Interviewer: A phenylalanine sits among aliphatic side chains on the strands of this site, with acidic residues nearby. The target is the bacterial transcription attenuation protein MtrB: MYTNSDFVVIKALEDGVNVIGLTRGADTRFHHSEKLDKGEVLIAQFTEHTSAIKVRGKAYIQTRHGVIESEGKK

The starting antibody Fv is: VH: EVQLVQSGAEVKKPGESLKISCQAFGYNFLLYAIEWIRQMPGQGLEWIGLIFPGFGLTNYNENFKGQATLSADKSSSTAYLQWSSLKASDTAMYFCARGSGPRINKSYLDYWGQGTMVTVSS VL: DVVMTQTPLSLPVTPGEPASISCTSGQSLVDSNGNAYLHWYLQKPGQSPKLLIYKVSNRASGVPDRFSGSGSGTDFTLKISRVEAEDVGVYFCSQSQKLPITFGQGTKLEIK

The two are predicted to dock like this:
């Protein structure tokens, strides 16, 4: 059975970083969230239920295409 | 089935270097950490460090920085532990294990290799 | 480093009777999401360690239901409701809340 899994790795650079799983389609649906403390590293996989990921808070996001740094909380 | 197969036992002299392999089978090598643990004769378990091959991320036990180097070859699904300048006190069984769970730095070790015995003596 | 302390270190048991192993951590193993990162491994004679229980109370695949884990914060317990001969070996608790991963000293379970 072939399984193609895309993922990103998210390192929290401050306490209270939220990683929010969303299902994108005709409507964007909230699916789940995870709270990261400073220094935690999460493997975030894209699935049929999580087709998009939103990061709230300062984090280092590594993808297969490069690194993204998100903004801190306001 | 998930399996980790390690290279064979080694006998070394003080000052020599070591390179142990750990080949992974039966799962997506890029989605799990490979973690290294040693067990000195008659003693408990000591974590050396981890590598997450998906992005080449490493974390080391501070006690082994400068001695241990972790690497991985994605194409062969193989992780390596290198150890520089061995001492007699480095005589131990060396294990690789798969780190499971979504948090790389907070994993539990769900599958272990068979171990590689390393004996360091003059 | 988080110190993990196991008691007892030696545990002779009569087959068919219960056994209990205590593990205490030097600091809380609970994260901000309420997960506790305390795990149990069994190393049978001549073998590699194997995962028994992860995250306090979750049995690994293939682990009999006579094994159970409990605890909170800093105090954790592994229980075996009825010890069998195949249960002999060294039991380790381990924490992964904070790197480096650390292990208890081990509890050697023997049939008497």
């Amino acid at each position: 059975m072939y399984t193609n899994s895309d993922f990103v790795v998210i390192k929290a650079l401050e306490d209270g970083v939220n990683v929010i799983g969303l299902t994108r389609g005709a409507d964007t649906r909230f699916h789940h969230s995870e709270k990261l403390d400073k220094g935690e590293v999460l493997i975030a996989q894209f699935t049929e239920h999580t087709s998009a990921i939103k990061v709230r808070g300062k984090a280092y996001i590594q993808t297969r295409h490069g690194v993204i740094e998100s903004e801190g909380k306001k | 089935e998930v399996q980790l197969v390690q290279s064979g036992a080694e006998v070394k002299k003080p000052g020599e270097s070591l390179k142990i392999s750990c080949q992974a089978f039966g799962y997506n090598f890029l989605l799990y950490a490979i973690e290294w643990i040693r067990q000195m004769p008659g003693q408990g378990l000591e974590w050396i460090g981890l590598i997450f091959p998906g992005f080449g991320l490493t974390n080391y036990n501070e006690n082994f920085k400068g001695q241990a180097t972790l690497s991985a070859d994605k194409s062969s699904s193989t992780a390596y532990l290198q150890w520089s300048s061995l001492k007699a006190s480095d005589t131990a069984m060396y294990f690789c294990a798969r780190g499971s769970g979504p948090r790389i730095n907070k994993s539990y070790l769900d599958y272990w290799g068979q171990g590689t015995m390393v004996t360091v003596s003059s | 480093d988080v110190v993990m302390t196991q008691t007892p270190l030696s545990l002779p048991v009569t087959p068919g009777e219960p056994a209990s192993i205590s593990c205490t951590s030097g600091q809380s193993l609970v994260d901000s999401n309420g997960n506790a990162y305390l795990h149990w491994y069994l190393q049978k004679p001549g073998q590699s360690p194997k995962l028994l229980i992860y995250k306090v109370s979750n049995r690994a695949s293939g682990v009999p239901d006579r094994f159970s884990g409990s605890g909170s914060g800093t105090d954790f317990t592994l229980k075996i409701s009825r010890v069998e001969a195949e249960d002999v070996g060294v039991y380790f608790c381990s924490q992964s809340q904070k790197l480096p991963i650390t292990f208890g000293q081990g509890t050697k379970l023997e049939i008497k």

Designer: Every structure and outcome here is computed, and none has been checked by experiment. Numbering runs sequentially along each chain. Antibody residues carry VH or VL, and all others, like that phenylalanine, F7, are the target's.

Interviewer: The first round is VH L31→I, in CDR-H1, where leucine rests against F7 and Q45. What happens?

Designer: Predicted binding is about the same, so the parent sequence stays. Isoleucine loses Q45 but keeps F7, which may be the contact that matters.

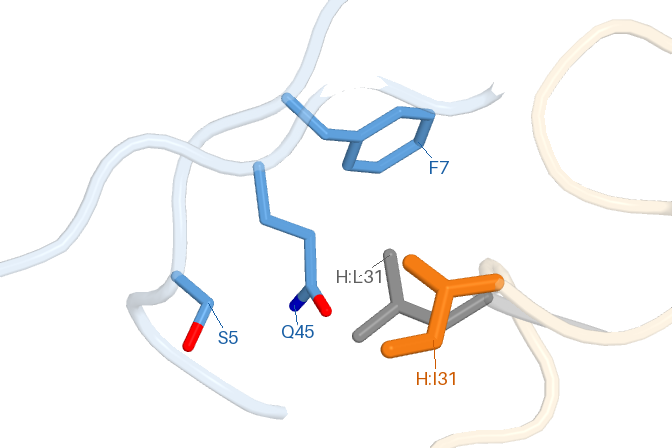
VH L31→I beside F7 and Q45, with the old side chain gray, the new one orange and target residues blue. Here and below, any dashes link polar atoms that lie close in one sampled model; the discussion ignores those that don't recur across predictions.

Interviewer: And VH I104→V, in CDR-H3? Isoleucine lies against V41 and I43, and its backbone hydrogen-bonds to that of V41.

Designer: The model sees no real change, and the edit is not kept. Valine makes the same contacts, so the missing carbon apparently costs little.

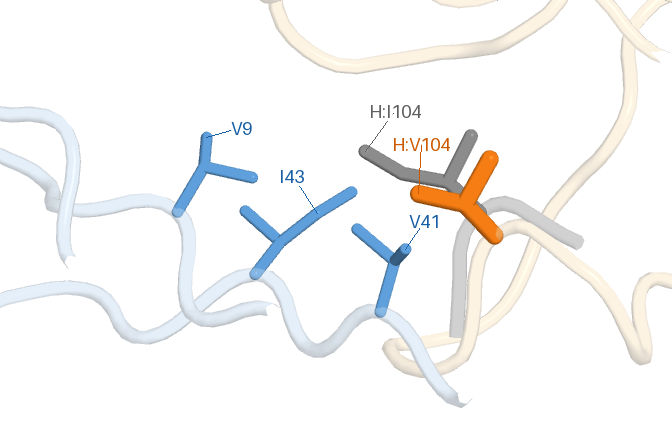
VH I104→V near V9, V41 and I43.

Interviewer: Next come VH P102→L, R103→E and K106→M. The proline's backbone pairs with I43. The arginine forms salt bridges with E34 and E40, bonds to the K35 backbone and touches L36, while the lysine bridges to E40.

Designer: This variant is predicted to bind far worse and is dropped. It has no reliable placement on the target. Removing two positive charges and adding a negative one beside glutamates is a plausible cause, though the edits cannot be separated.

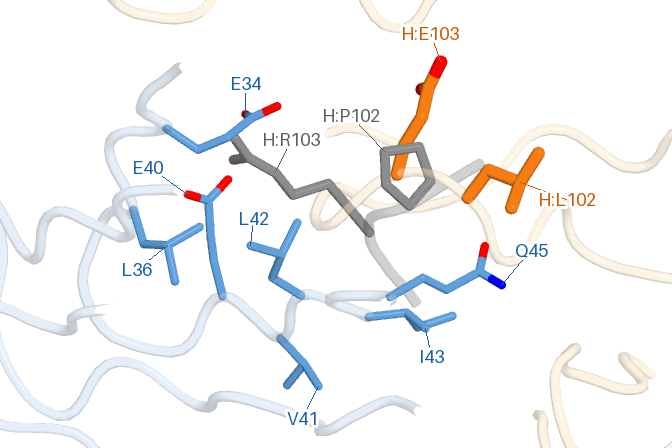
VH R103→E and P102→L, laid onto the parent's pose, near E34, E40 and I43.

Interviewer: What about VH F52→R, G54→S and G101→A? The phenylalanine, in CDR-H2, covers F7, V9 and I43, while the glycines graze F7 and I43 respectively.

Designer: By the model, binding is far less likely, so these are discarded. With no dependable structure, I can only suspect that a charge suits this hydrophobic patch poorly, or that the loops need their glycines.

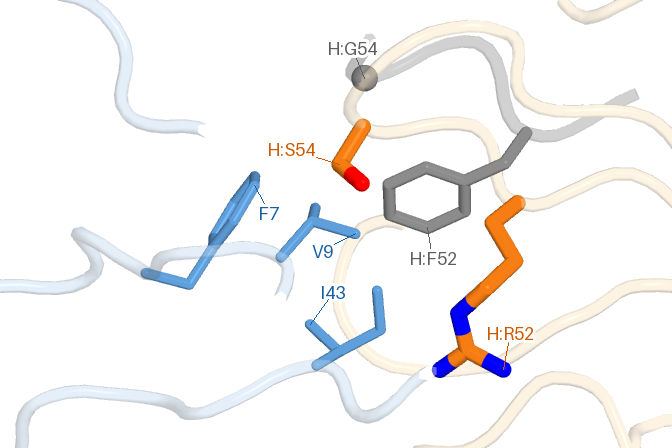
VH F52→R and G54→S near F7, V9 and I43.

Interviewer: Now take VH L31→N, R103→K and N105→V. The leucine meets F7 and Q45, the arginine holds E34 and E40, and the asparagine brushes G39 and V41.

Designer: Together they are predicted to destabilize the complex greatly, and the parent sequence stands. The docking is again uncertain. Lysine keeps the charge but lacks arginine's broad hydrogen-bonding group, which may matter, although either other edit could be responsible.

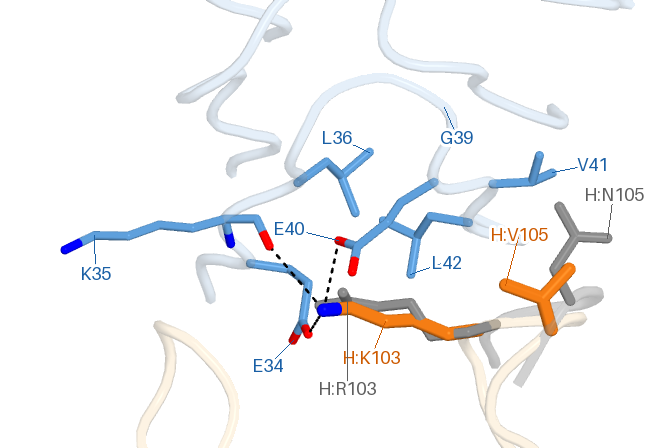
VH R103→K and N105→V near E34, G39, E40 and V41.

Interviewer: VH L30→E replaces a CDR-H1 leucine that only skims F7. How does it fare?

Designer: It is predicted to bind better and joins the parent sequence. The glutamate forms a salt bridge with R64, probably a better use of this peripheral position.

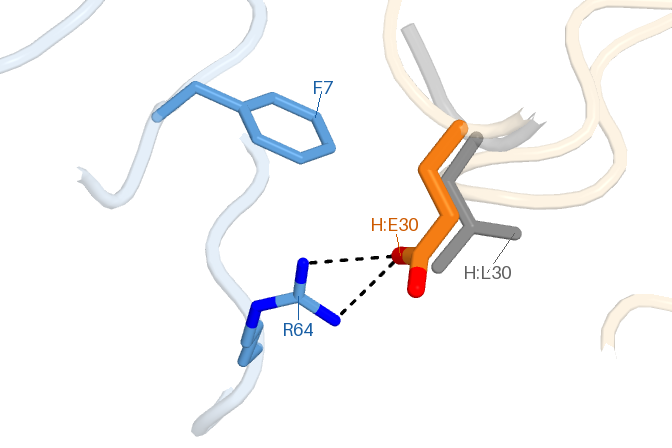
VH L30→E with F7 and R64.

Interviewer: Then VH F52→Y, on the ring that covers F7, V9 and I43?

Designer: The model makes this less likely to bind, so phenylalanine stays. Tyrosine touches the same residues, and the contacts don't explain the loss. Its hydroxyl may be costly to bury.

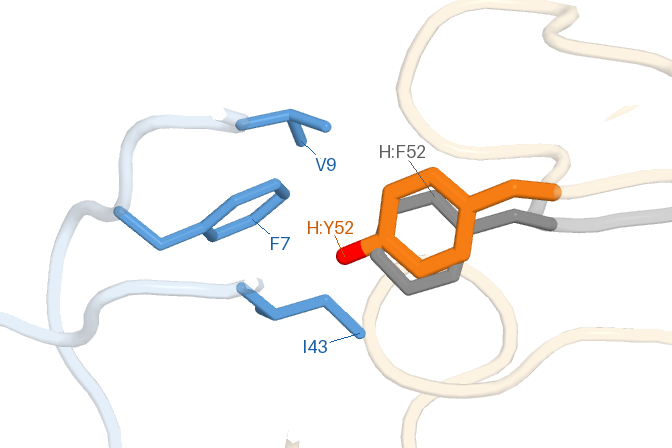
VH F52→Y against F7, V9 and I43.

Interviewer: Another round combines VH A33→V, VH N105→Q and VL N33→S. The alanine has no lasting contact, and the VH asparagine brushes G39 and V41. The VL asparagine, in CDR-L1, touches K35 and bonds to its backbone.

Designer: The set is predicted to stabilize the complex, and all three are carried forward. Glutamine hydrogen-bonds to the backbones of G39 and V41 and lies along E40. Valine just reaches I43, and serine lets go of K35. VH I104 loses I43, while VL D31 no longer sits near the like-charged E40. The new bonds and eased repulsion could both help, but no edit can take sole credit.

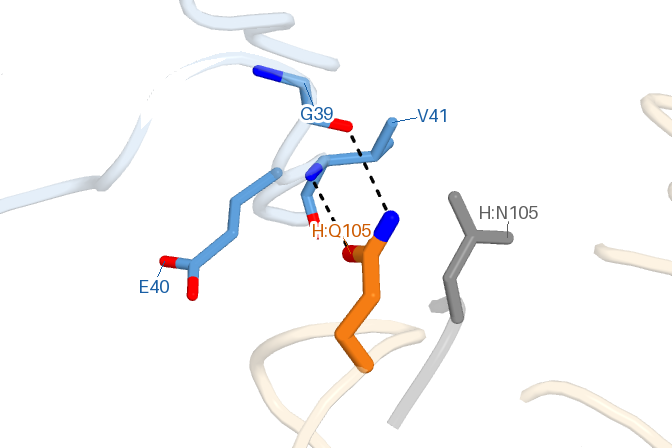
VH N105→Q beside G39, E40 and V41.

Interviewer: In CDR-H2, what of VH F52→L, G54→W and L57→I? The phenylalanine spans F7, V9 and I43, the glycine grazes F7, and the leucine meets V9 and Q62.

Designer: Predicted binding is worse, and none is kept. Tryptophan reaches F7 and R64, but VH F55 loses both. The new leucine misses F7, and isoleucine makes only faint contact with V9 and Q62. The added bulk seems to displace existing packing.

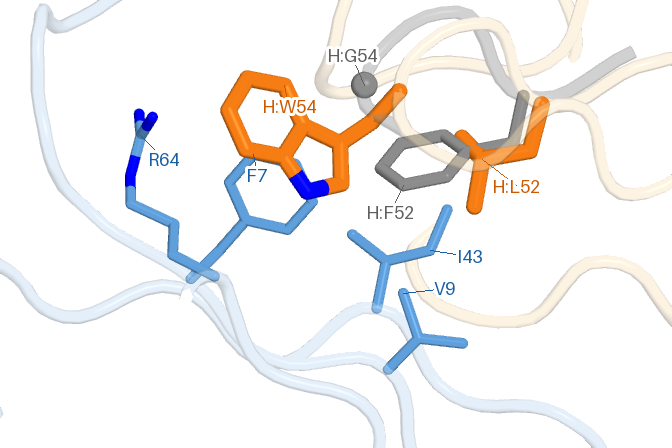
VH F52→L and G54→W around F7, V9, I43 and R64.

Interviewer: And VH P102→Y? Proline now touches L42 as well as pairing with the I43 backbone.

Designer: That is predicted to destabilize the complex, so proline remains. Tyrosine keeps those contacts, bonds to E34 and leans on I43, while VH R103 shifts from L36 to L42. The extra contacts may not repay the loss of proline's rigidity.

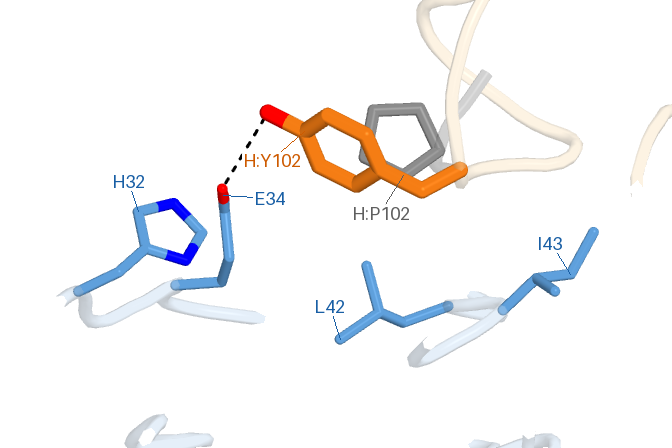
VH P102→Y near E34, L42 and I43.

Interviewer: VH Q105→R changes the glutamine that lies along E40 and bonds to the G39 and V41 backbones. The result?

Designer: It is less likely to bind, by the model, and is set aside. Arginine keeps only the G39 bond and forms no salt bridge with E40. VH I104 regains I43, but VL D31 is close to E40 again. Hydrogen-bond geometry seems to matter more here than charge.

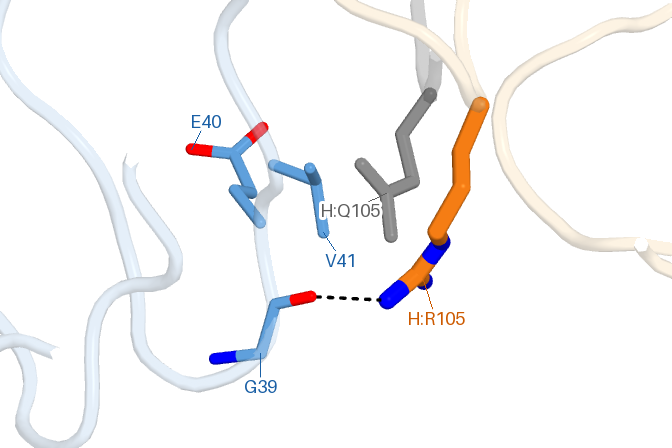
VH Q105→R beside G39, E40 and V41.

Interviewer: Consider VH F52→M, G54→V and I104→Y. The first two sit by F7, with the phenylalanine also on V9 and I43. The isoleucine touches V41 and pairs with its backbone.

Designer: The variant is predicted to bind far worse, leaving the parent sequence unchanged. No trustworthy arrangement emerges. Both hydrophobic contact regions change at once, so the cause is unclear.

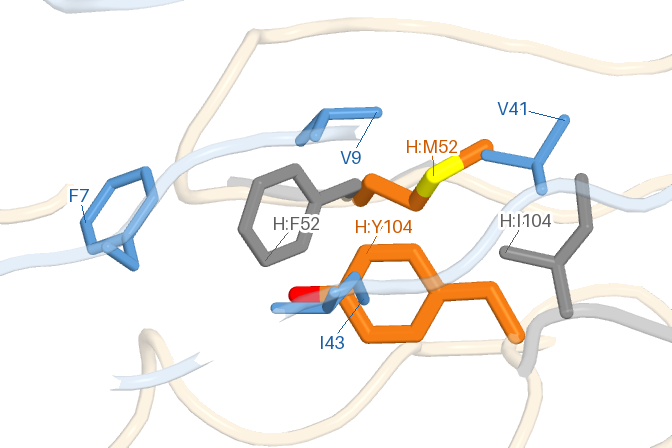
VH F52→M and I104→Y, laid onto the parent's pose, near F7, V9, V41 and I43.

Interviewer: What does VH L31→I do in the present parent sequence, where leucine still meets F7 and Q45?

Designer: Predicted stability is essentially unchanged, and leucine stays. Isoleucine keeps both contacts this time, suggesting that either shape fits.

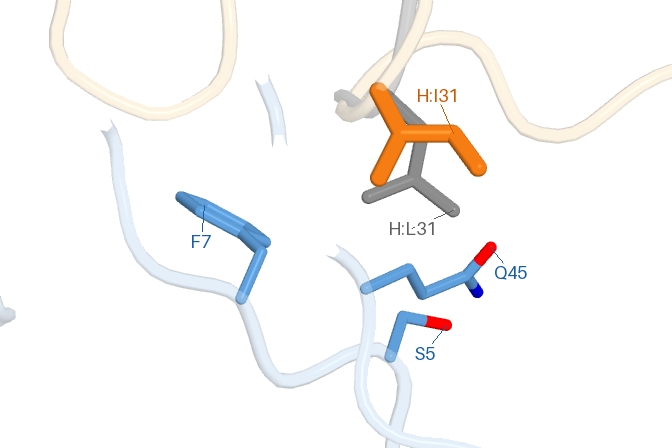
VH L31→I near S5, F7 and Q45.

Interviewer: And VH I104→F, where isoleucine holds V41 through both side chain and backbone?

Designer: This is predicted to bind better and enters the parent sequence. Phenylalanine keeps the backbone bond and covers both V41 and I43. VH R103 adds L42, while VH L31 loses Q45. The larger ring probably spans the hydrophobic surface more fully.

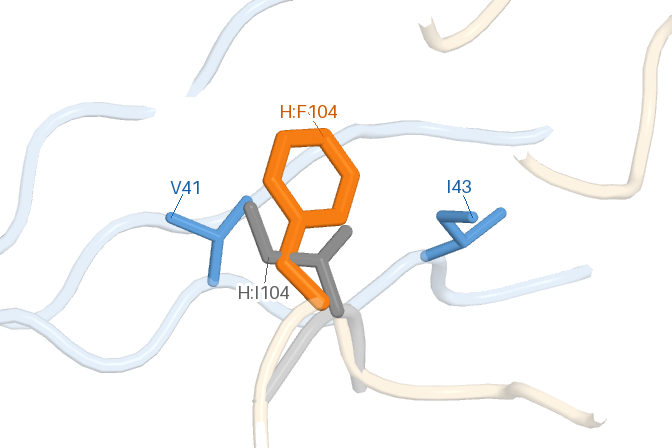
VH I104→F against V41 and I43.

Interviewer: How about VH P102→I, replacing the proline that touches L42 and pairs with I43?

Designer: The model finds binding less likely, so it is not adopted. Isoleucine retains both contacts and adds E34. As with tyrosine, the contacts don't explain the loss, which again hints that proline shapes the loop.

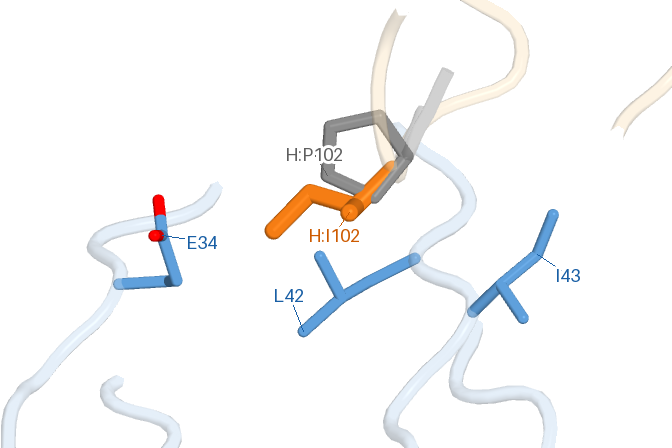
VH P102→I near E34, L42 and I43.

Interviewer: Which design comes out best overall?

Designer: The one carrying VH L30→E, A33→V, I104→F and N105→Q with VL N33→S. It is predicted to bind far better than the start, with moderate confidence in the modelled interface: VH: EVQLVQSGAEVKKPGESLKISCQAFGYNFELYVIEWIRQMPGQGLEWIGLIFPGFGLTNYNENFKGQATLSADKSSSTAYLQWSSLKASDTAMYFCARGSGPRFQKSYLDYWGQGTMVTVSS VL: DVVMTQTPLSLPVTPGEPASISCTSGQSLVDSSGNAYLHWYLQKPGQSPKLLIYKVSNRASGVPDRFSGSGSGTDFTLKISRVEAEDVGVYFCSQSQKLPITFGQGTKLEIK

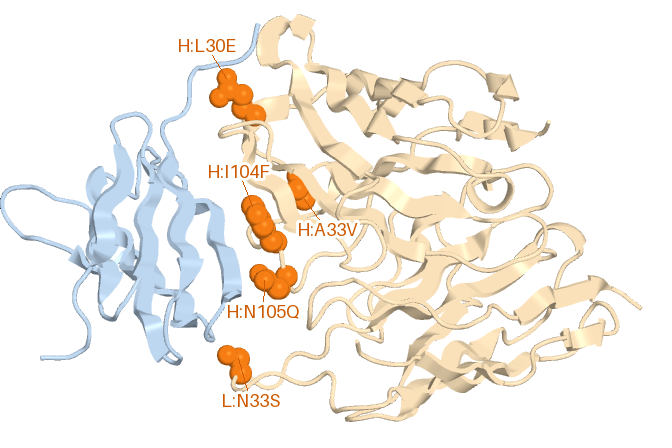
The whole final complex, with the target pale blue, the antibody pale orange and side chains that differ from the start as orange spheres.

Interviewer: So what does this target want from a binder?

Designer: The predictions favor hydrophobic cover for F7, V9, V41 and I43, with phenylalanines at VH 52, 55 and 104 and leucine or isoleucine at VH 31. They favor a CDR-H3 that hydrogen-bonds to the target's backbone from G39 to I43, with proline at VH 102 and glutamine at VH 105. VH R103 and K106 supply positive charge for E34, D37 and E40. Glutamate at VH 30 is also favored, though its bridge to R64 is not evident in the final structure.

They disfavor tyrosine at VH 52, arginine at VH 105 and larger residues at VH 102. Replacing VH G54 or R103 also looks risky, although those positions change only alongside other edits.